# What does MutT want from a small binder?

Q: What is the target, and how does the starting design sit on it?

A: The target is the DNA mismatch repair protein MutT from Streptomyces, or possibly one domain of it.

Target sequence: MSRPRIRVAAYVIRRREGAELLVFDHVGMADAGTQVPAGGVEPDEELSRAVLREVAEETGLLTAGVVRPVAVDERPHPRTRQPRTTTFFLLRAPEDTPDAWVHRVRGDGEDAGLTFACRFEALPLRRPLADAQDAWLGNLEL

The binder is a 74-residue minibinder.

Starting design: MAEEGERKLERAIREAREEGNDTFAEIVEFFRDRLRESSGGSERVYREILEILRRIFRYMSPEVKRIMRRVLGL

Predicted complex (target, then binder):
Amino acid sequence: MSRPRIRVAAYVIRRREGAELLVFDHVGMADAGTQVPAGGVEPDEELSRAVLREVAEETGLLTAGVVRPVAVDERPHPRTRQPRTTTFFLLRAPEDTPDAWVHRVRGDGEDAGLTFACRFEALPLRRPLADAQDAWLGNLEL
Amino acid sequence: MAEEGERKLERAIREAREEGNDTFAEIVEFFRDRLRESSGGSERVYREILEILRRIFRYMSPEVKRIMRRVLGL
Repeated sequence: MSRPRIRVAAYVIRRREGAELLVFDHVGMADAGTQVPAGGVEPDEELSRAVLREVAEETGLLTAGVVRPVAVDERPHPRTRQPRTTTFFLLRAPEDTPDAWVHRVRGDGEDAGLTFACRFEALPLRRPLADAQDAWLGNLEL
Repeated sequence: MAEEGERKLERAIREAREEGNDTFAEIVEFFRDRLRESSGGSERVYREILEILRRIFRYMSPEVKRIMRRVLGL
């Protein structure tokens, strides 16, 4: 009955010796798995603005730029089965972005008050991401 | 026909790029490639693509909305 939740997800890439992907883990919740920034699009919000907002909220990174969308994913929520339409974007982070940091999510959202351990991880990944978030890395053409 | 659907997607891509809306063009290119990979681009796959585009439609610029209505019938 409910309409699909419209979401965005971010492949934030930093390039040094090779391509590295911004990922995070929930501090204190190891079974949540490793993830990329992602979240729902707000009313009257364009997709590219939403993905920048989610990166900022979940990681604190303000200096990444949107390059392009790379995929639209129709997989439902793995536990609740809520329909979702998620647009994955390629973003580029400055080379001088820190290798790792800890970020406390602010605001009133569902993640507010959680602590995320953020880091750049070399591609190709050694382990899959939660919620099949790594499904579209092949579309980056790095 | 699926060939007509592919042509409409290609037209939407061209018009989006001419207006400088590369984000929308890339989204439609993703779906145009999906339609091509469906072994003959069935009418069902094309209609599924339109339903997805319709769901994300309101989160796009006015120029994109006009292209979608005029070229894709959305």

Its helix 2 lies along the target strand that runs through R68, P69, A71 and V72. T23, E26 and I27 meet P69, E26 also touches R68, and F30 and F31 reach V72. Helix 3 sits nearby, with I52 against E74, R55 bonded to E74 and T85, and I56 on I6. In the loop after it, Y59 covers I6, V41 and L47.

Q: How is each effect judged?

A: No lab work stands behind any of this: the structures are predicted, and each effect is read from how a structure prediction model rates the interface.

## I56P and S61M

Q: Helix 3 of the binder holds I56, which packs against the target's I6. S61, in the following loop, only just reaches E46. What happens when they become proline and methionine?

A: The modelled interaction gets much weaker, and the model no longer places the binder with confidence, so there are no new contacts to read. A proline inside a helix usually disturbs it, which may be the cause, though S61M came along too. Both swaps are dropped.

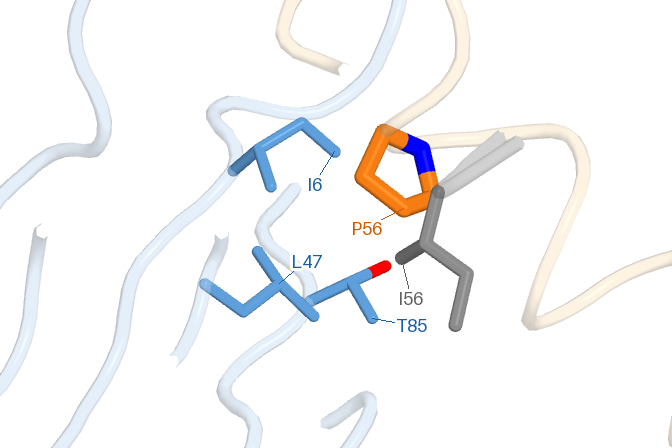
Close-up of I56P, with the old side chain in gray, the new one in orange and the target's I6, L47 and T85 in blue. Throughout, dashed lines are the polar contacts of just the one model drawn; only those that persist from model to model count as bonds in the text.

## M1S, R58P, Y59H and E63P

Q: Of these four binder residues, only Y59 touches the target, resting on I6, V41 and L47. M1 and R58 are in loops and E63 is in helix 4, all without steady contacts. What does the set of swaps do?

A: Predicted binding is improved. H59 keeps all three of the tyrosine's contacts and adds a hydrogen bond to the backbone of E45, while I56 loses its touch on I6. Histidine is both aromatic and polar, which may suit a spot with greasy side chains and exposed backbone. Since the four swaps came together, none can be credited alone. All four join the working design.

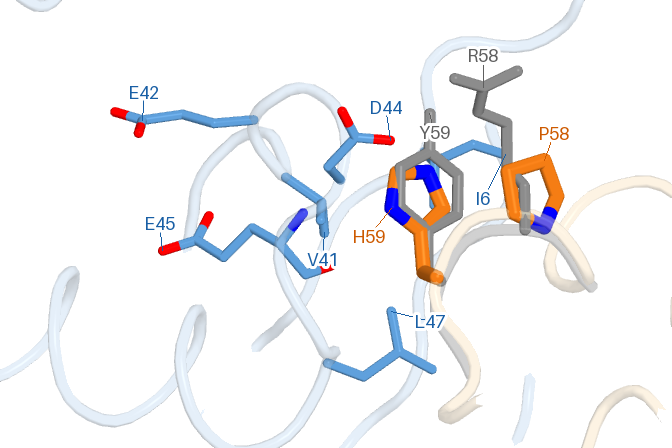
Close-up of Y59H and R58P, with the target's I6, V41, E42, D44, E45 and L47.

## R11E, T23I, I52T and R55Y

Q: R55, on helix 3, packs on P4, forms a salt bridge with E74 and hydrogen-bonds to T85. I52 packs on E74, T23 on helix 2 packs on P69, and R11 on helix 1 touches nothing on the target. How does the design fare with all four changed?

A: The modelled interaction gets stronger. Y55 gives up E74 and T85 and packs on R3 and P4 instead, T52 now hydrogen-bonds to E74, and I23 stays on P69. A polar threonine probably suits the charged E74 better than isoleucine does, but the gain belongs to the group. These swaps are carried forward.

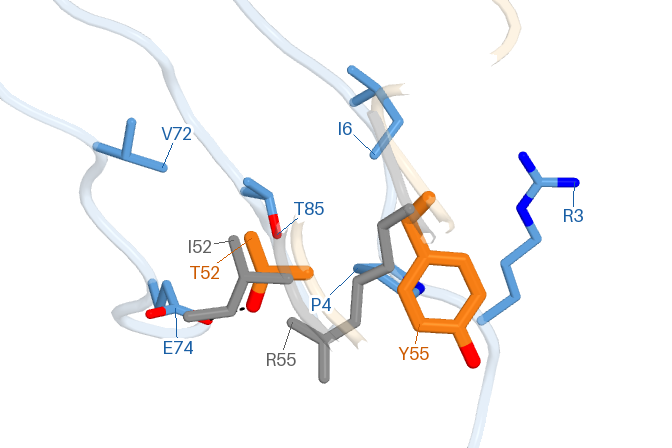
Close-up of R55Y and I52T, with the target's R3, P4, I6, V72, E74 and T85.

## I23V and Y55M

Q: I23 packs on P69, and Y55 packs on R3 and P4. Can a smaller valine and a flexible methionine replace them?

A: Predicted binding is greatly reduced. V23 still meets P69, and M55 keeps P4 but loses R3. Losing the aromatic ring at 55 may matter, yet such a small change in contacts doesn't account for so large a drop, and the two swaps aren't separated. The working design stays as it was.

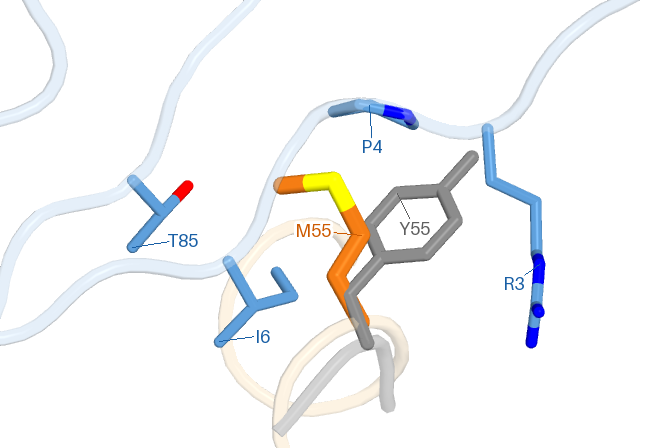
Close-up of Y55M, with the target's R3, P4, I6 and T85.

## I23R, E26Y, R34F and H59Y

Q: Here I23 sits on P69, E26 on R68 and P69, and R34 makes a salt bridge with E74. H59 covers I6, V41 and L47 and bonds to the backbone of E45. What if all four change?

A: The model loses confidence in where the binder sits, and predicted binding falls sharply. One plausible cause is R34F, which removes the positive charge that pairs with E74. Tyrosine at 59 was already present in the starting design, so it is a less obvious suspect. None of the swaps is kept.

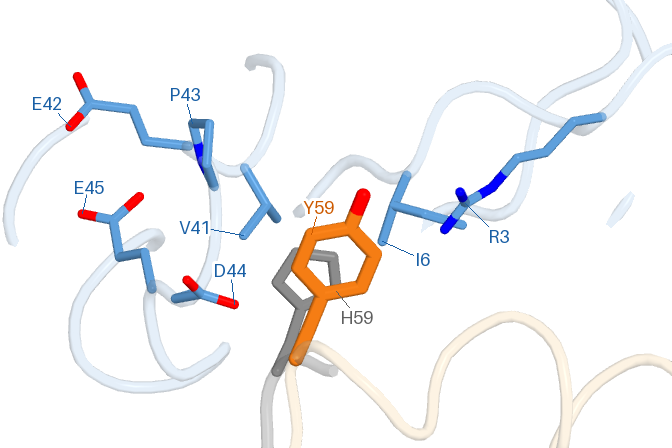
Close-up of H59Y, the variant laid onto the earlier design's pose, with the target's R3, I6, V41, E42, P43, D44 and E45.

## I23W, E26W, I27M and H59V

Q: I23, E26 and I27 line helix 2 against P69, with E26 also on R68, while H59 holds the I6, V41 and L47 patch and the backbone of E45. What do two tryptophans, a methionine and a valine do in their place?

A: The modelled interaction gets far weaker, and the binder moves to a different place on the target. W23 now packs on L61, T97, P98 and W101. W26 meets L61, T63, P94, D96, T97 and P98, with a hydrogen bond to D96. M27 lies on L61, L62 and T63, and V59 on A56 and E57. Bulky aromatic side chains may simply favor another greasy surface. The working design is unchanged.

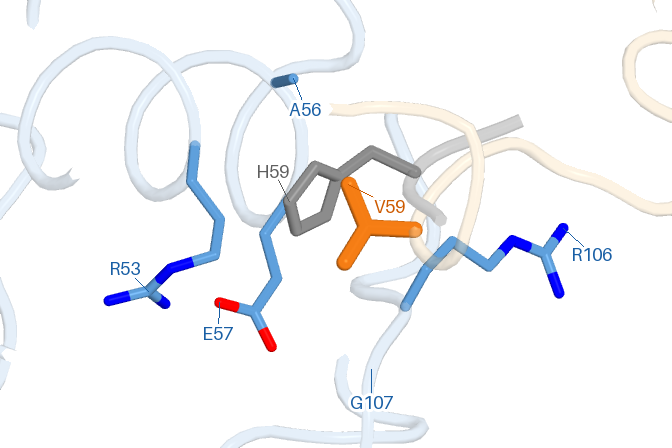
Close-up of H59V, the old binder laid onto the new pose, with the target's R53, A56, E57, R106 and G107.

## E26Q and F30Y

Q: E26 touches R68 and P69, and F30 packs on A71, V72 and W136. Each swap is modest: one removes a charge, the other adds a hydroxyl. Does the interface tolerate them?

A: Not in the model, where predicted binding is much reduced. Q26 keeps only P69. Y30 stays on A71 and V72 and gains a hydrogen bond to the backbone of V72, but no longer reaches W136. Losing the charge at 26 may hurt, though the pair can't be untangled. Neither swap is carried forward.

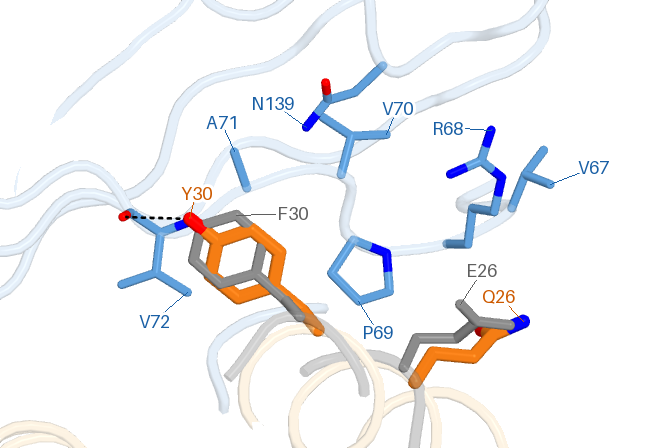
Close-up of F30Y and E26Q, with the target's V67, R68, P69, V70, A71, V72 and N139.

## E26L

Q: This time E26, which touches R68 and P69, changes alone. What does a greasy leucine do there?

A: The modelled interaction gets weaker, a plain loss rather than a collapse. L26 packs on the same two residues, so the contact list alone doesn't explain it. An uncharged, nonpolar side chain is probably a poor match for a spot beside the charged R68. Glutamate stays.

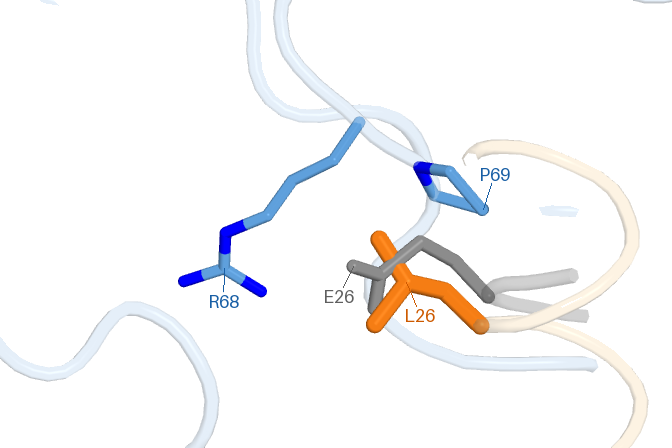
Close-up of E26L, with the target's R68 and P69.

## I56L

Q: In the working design, I56 now packs on T85. Leucine has the same size and greasiness but a different shape. Does that matter?

A: It does here, and predicted binding is improved. L56 packs on I6, and F30 shifts as well, gaining P69 and V70 while losing V72 and W136. The likely reason is that leucine's shape lets it meet the greasy I6. As the only swap made, it earns the credit, and it is carried forward.

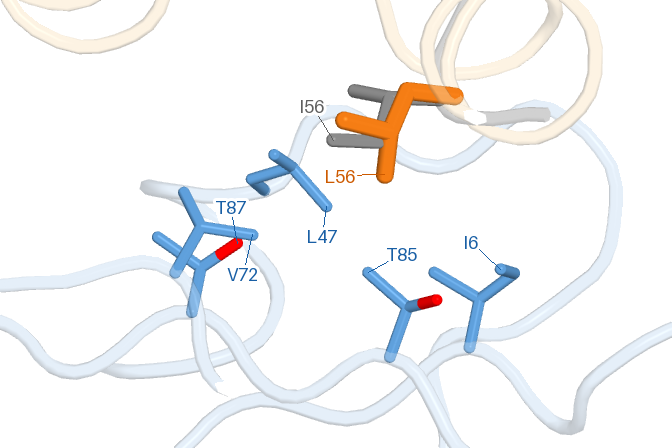
Close-up of I56L, with the target's I6, L47, V72, T85 and T87.

## I23L, F24Y, F31W and E51F

Q: On helix 2, I23 packs on P69 and F89, F31 packs on V72, and F24 has no steady contact. E51, on helix 3, comes just within reach of M1. How do four new side chains fare?

A: Predicted binding drops heavily, with no placement the model trusts. Tryptophan is bulkier than phenylalanine and may not fit at 31, but nothing here isolates it. The working design keeps its original residues.

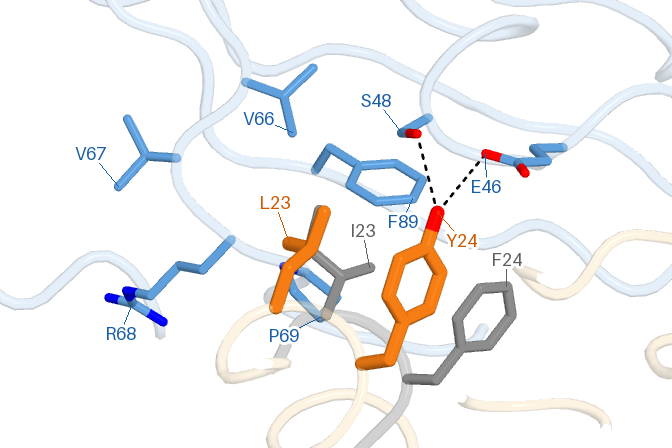
Close-up of I23L and F24Y, with the target's E46, S48, V66, V67, R68, P69 and F89.

## F30I and E37R

Q: F30 packs on P69, V70 and A71, while E37, further along helix 2, touches nothing on the target. What follows from a smaller side chain at 30 and a reversed charge at 37?

A: The modelled interaction gets stronger. I30 holds the same three residues, and R34 gains a hydrogen bond to the backbone of V72. The smaller isoleucine may leave R34 more room, though E37R could contribute too. Both swaps enter the working design.

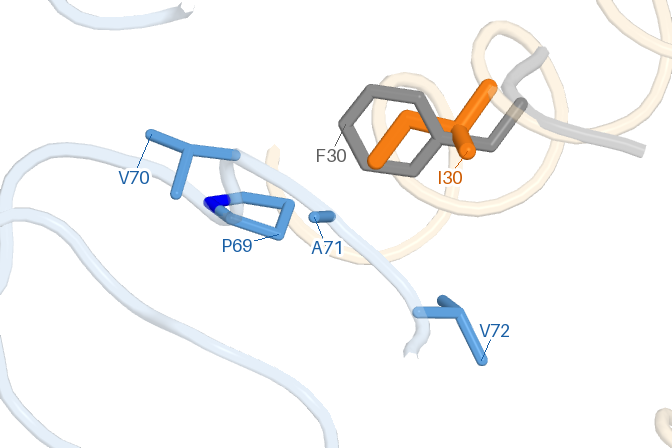
Close-up of F30I, with the target's P69, V70, A71 and V72.

## E26D

Q: Aspartate keeps the negative charge of E26 on a shorter side chain. Is that enough to hold R68 and P69?

A: Predicted binding is essentially unchanged. D26 reaches only P69, and T52 no longer packs on E74. Keeping a charge at 26 may offset the shorter reach. With no gain to show, the swap isn't carried forward.

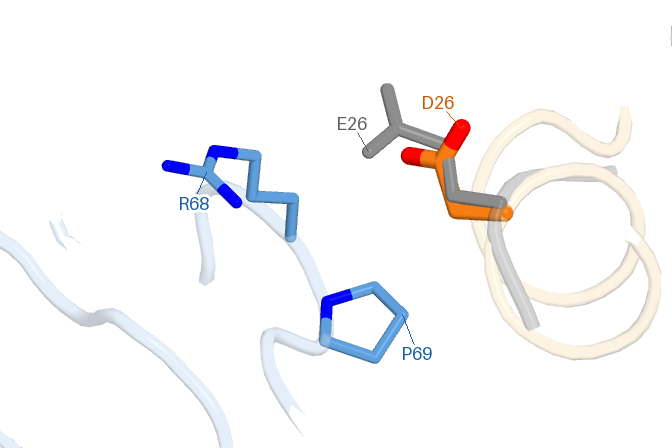
Close-up of E26D, with the target's R68 and P69.

## G41D and V64A

Q: G41 lies in a loop and V64 in helix 4, and neither has a steady contact with the target. Can swaps this far from the interface matter?

A: They can in the model: predicted binding is improved. D41 and A64 still touch nothing, but I23 gains V66, and I30 picks up V72 while letting go of V70. The contacts don't show how the swaps cause this, or which one matters. Both are carried forward.

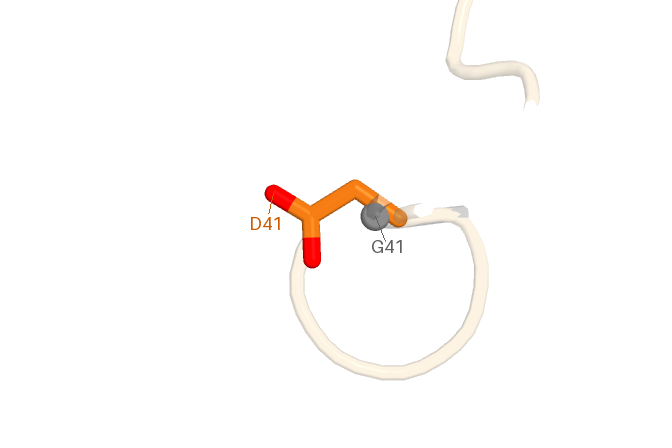
Close-up of G41D, where no target residue is close enough to be drawn.

## I30F, R34V, T52N and Y55Q

Q: I30 packs on P69, A71 and V72. R34 bonds to the backbone of V72 and forms a salt bridge with E74, T52 also hydrogen-bonds to E74, and Y55 packs on R3 and P4. What if all four are replaced?

A: The modelled interaction becomes far weaker, and the binder has no reliable position. Valine at 34 can't pair with the negative E74, a likely part of the loss. Phenylalanine at 30 had served in earlier working designs, so it is a weaker suspect. All four swaps are set aside.

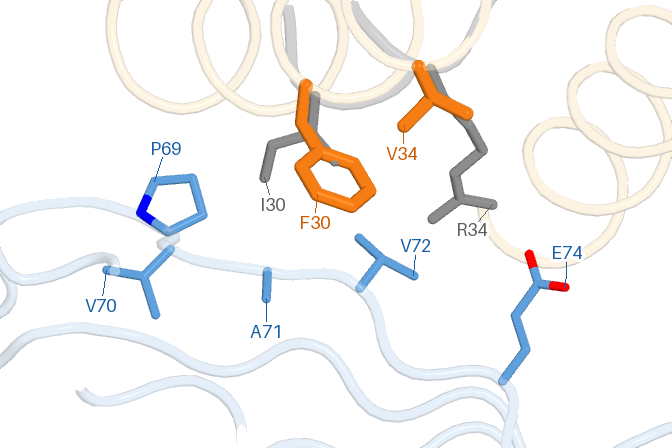
Close-up of I30F and R34V, with the target's P69, V70, A71, V72 and E74.

## E26K and I27L

Q: E26 packs on R68 and P69, and I27 on P69. One swap reverses a charge, and the other exchanges one greasy residue for another. What changes?

A: Very little, as predicted binding is about the same. K26 and L27 keep their predecessors' contacts, while I30 trades V72 for V70. Leucine is as greasy as isoleucine, which may be why 27 accepts it. The working design stays put.

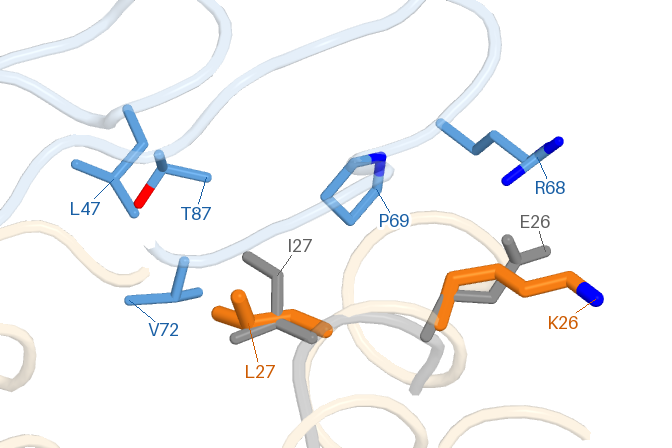
Close-up of E26K and I27L, with the target's L47, R68, P69, V72 and T87.

## I23P, F31L, R34L and H59K

Q: I23 packs on V66, F31 on V72, and R34 holds E74 and the backbone of V72. H59 covers I6, V41 and L47, bonds to the backbone of E45, and shares a backbone-to-backbone hydrogen bond with L47. Can all four give way?

A: Predicted binding is greatly reduced, and confidence in the pose is gone. Proline within helix 2 and the lost charge at 34 are both likely to hurt, but their shares can't be told apart. Nothing is carried forward.

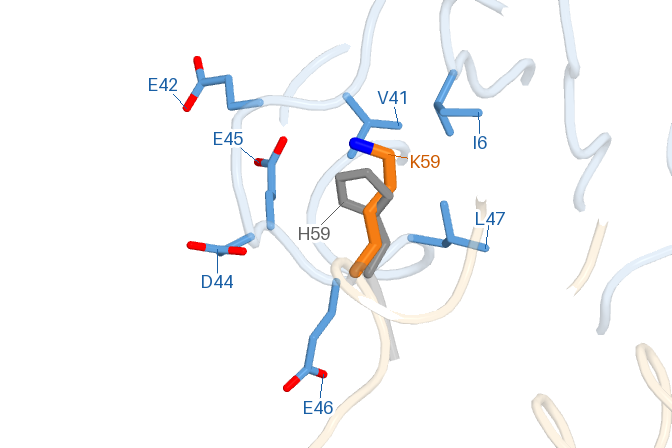
Close-up of H59K, the variant laid onto the earlier design's pose, with the target's I6, V41, E42, D44, E45, E46 and L47.

## The final design

Q: Which design comes out best?

A: It is the one that stood after G41D and V64A, and its modelled interaction is far stronger than that of the starting design.

Final design: SAEEGERKLEEAIREAREEGNDIFAEIVEIFRDRLRRSSGDSERVYREILETLRYLFPHMSPPAKRIMRRVLGL

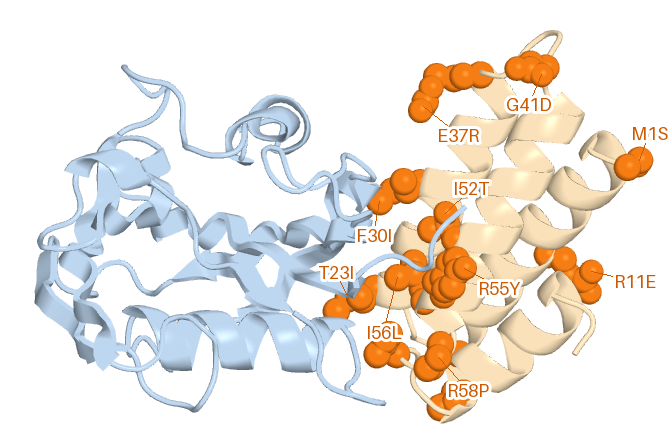
The whole final complex, with the target in pale blue, the binder in pale orange, and the side chains that differ from the start as orange spheres.

## What this target wants from a binder

Q: Which positions carry the interface, and what does each need?

A: The predictions favor a greasy face on helix 2 against the V66 to V72 strand: isoleucine at 23 and 30, isoleucine or leucine at 27, and phenylalanine at 31. R34 belongs beside them, its positive charge paired with E74. At 26 a charged residue looks best; glutamate, aspartate and, alongside I27L, lysine all score alike, while leucine alone is worse.

On helix 3, leucine at 56 is the clearest single gain, resting on I6. Threonine at 52 suits E74, and tyrosine at 55 suits R3 and P4, though both arrived within a group. Histidine at 59 fits the I6, V41 and L47 patch and the backbone of E45, with the same caution.

Q: What is best avoided?

A: The predictions speak against proline at 23 or 56, and against removing the charge at 34, though each was tried only alongside other swaps. Tryptophans at 23 and 26 came with a move to another site. Finally, residues that never touch the target still deserve attention, since G41D and V64A together helped for reasons the contacts don't reveal.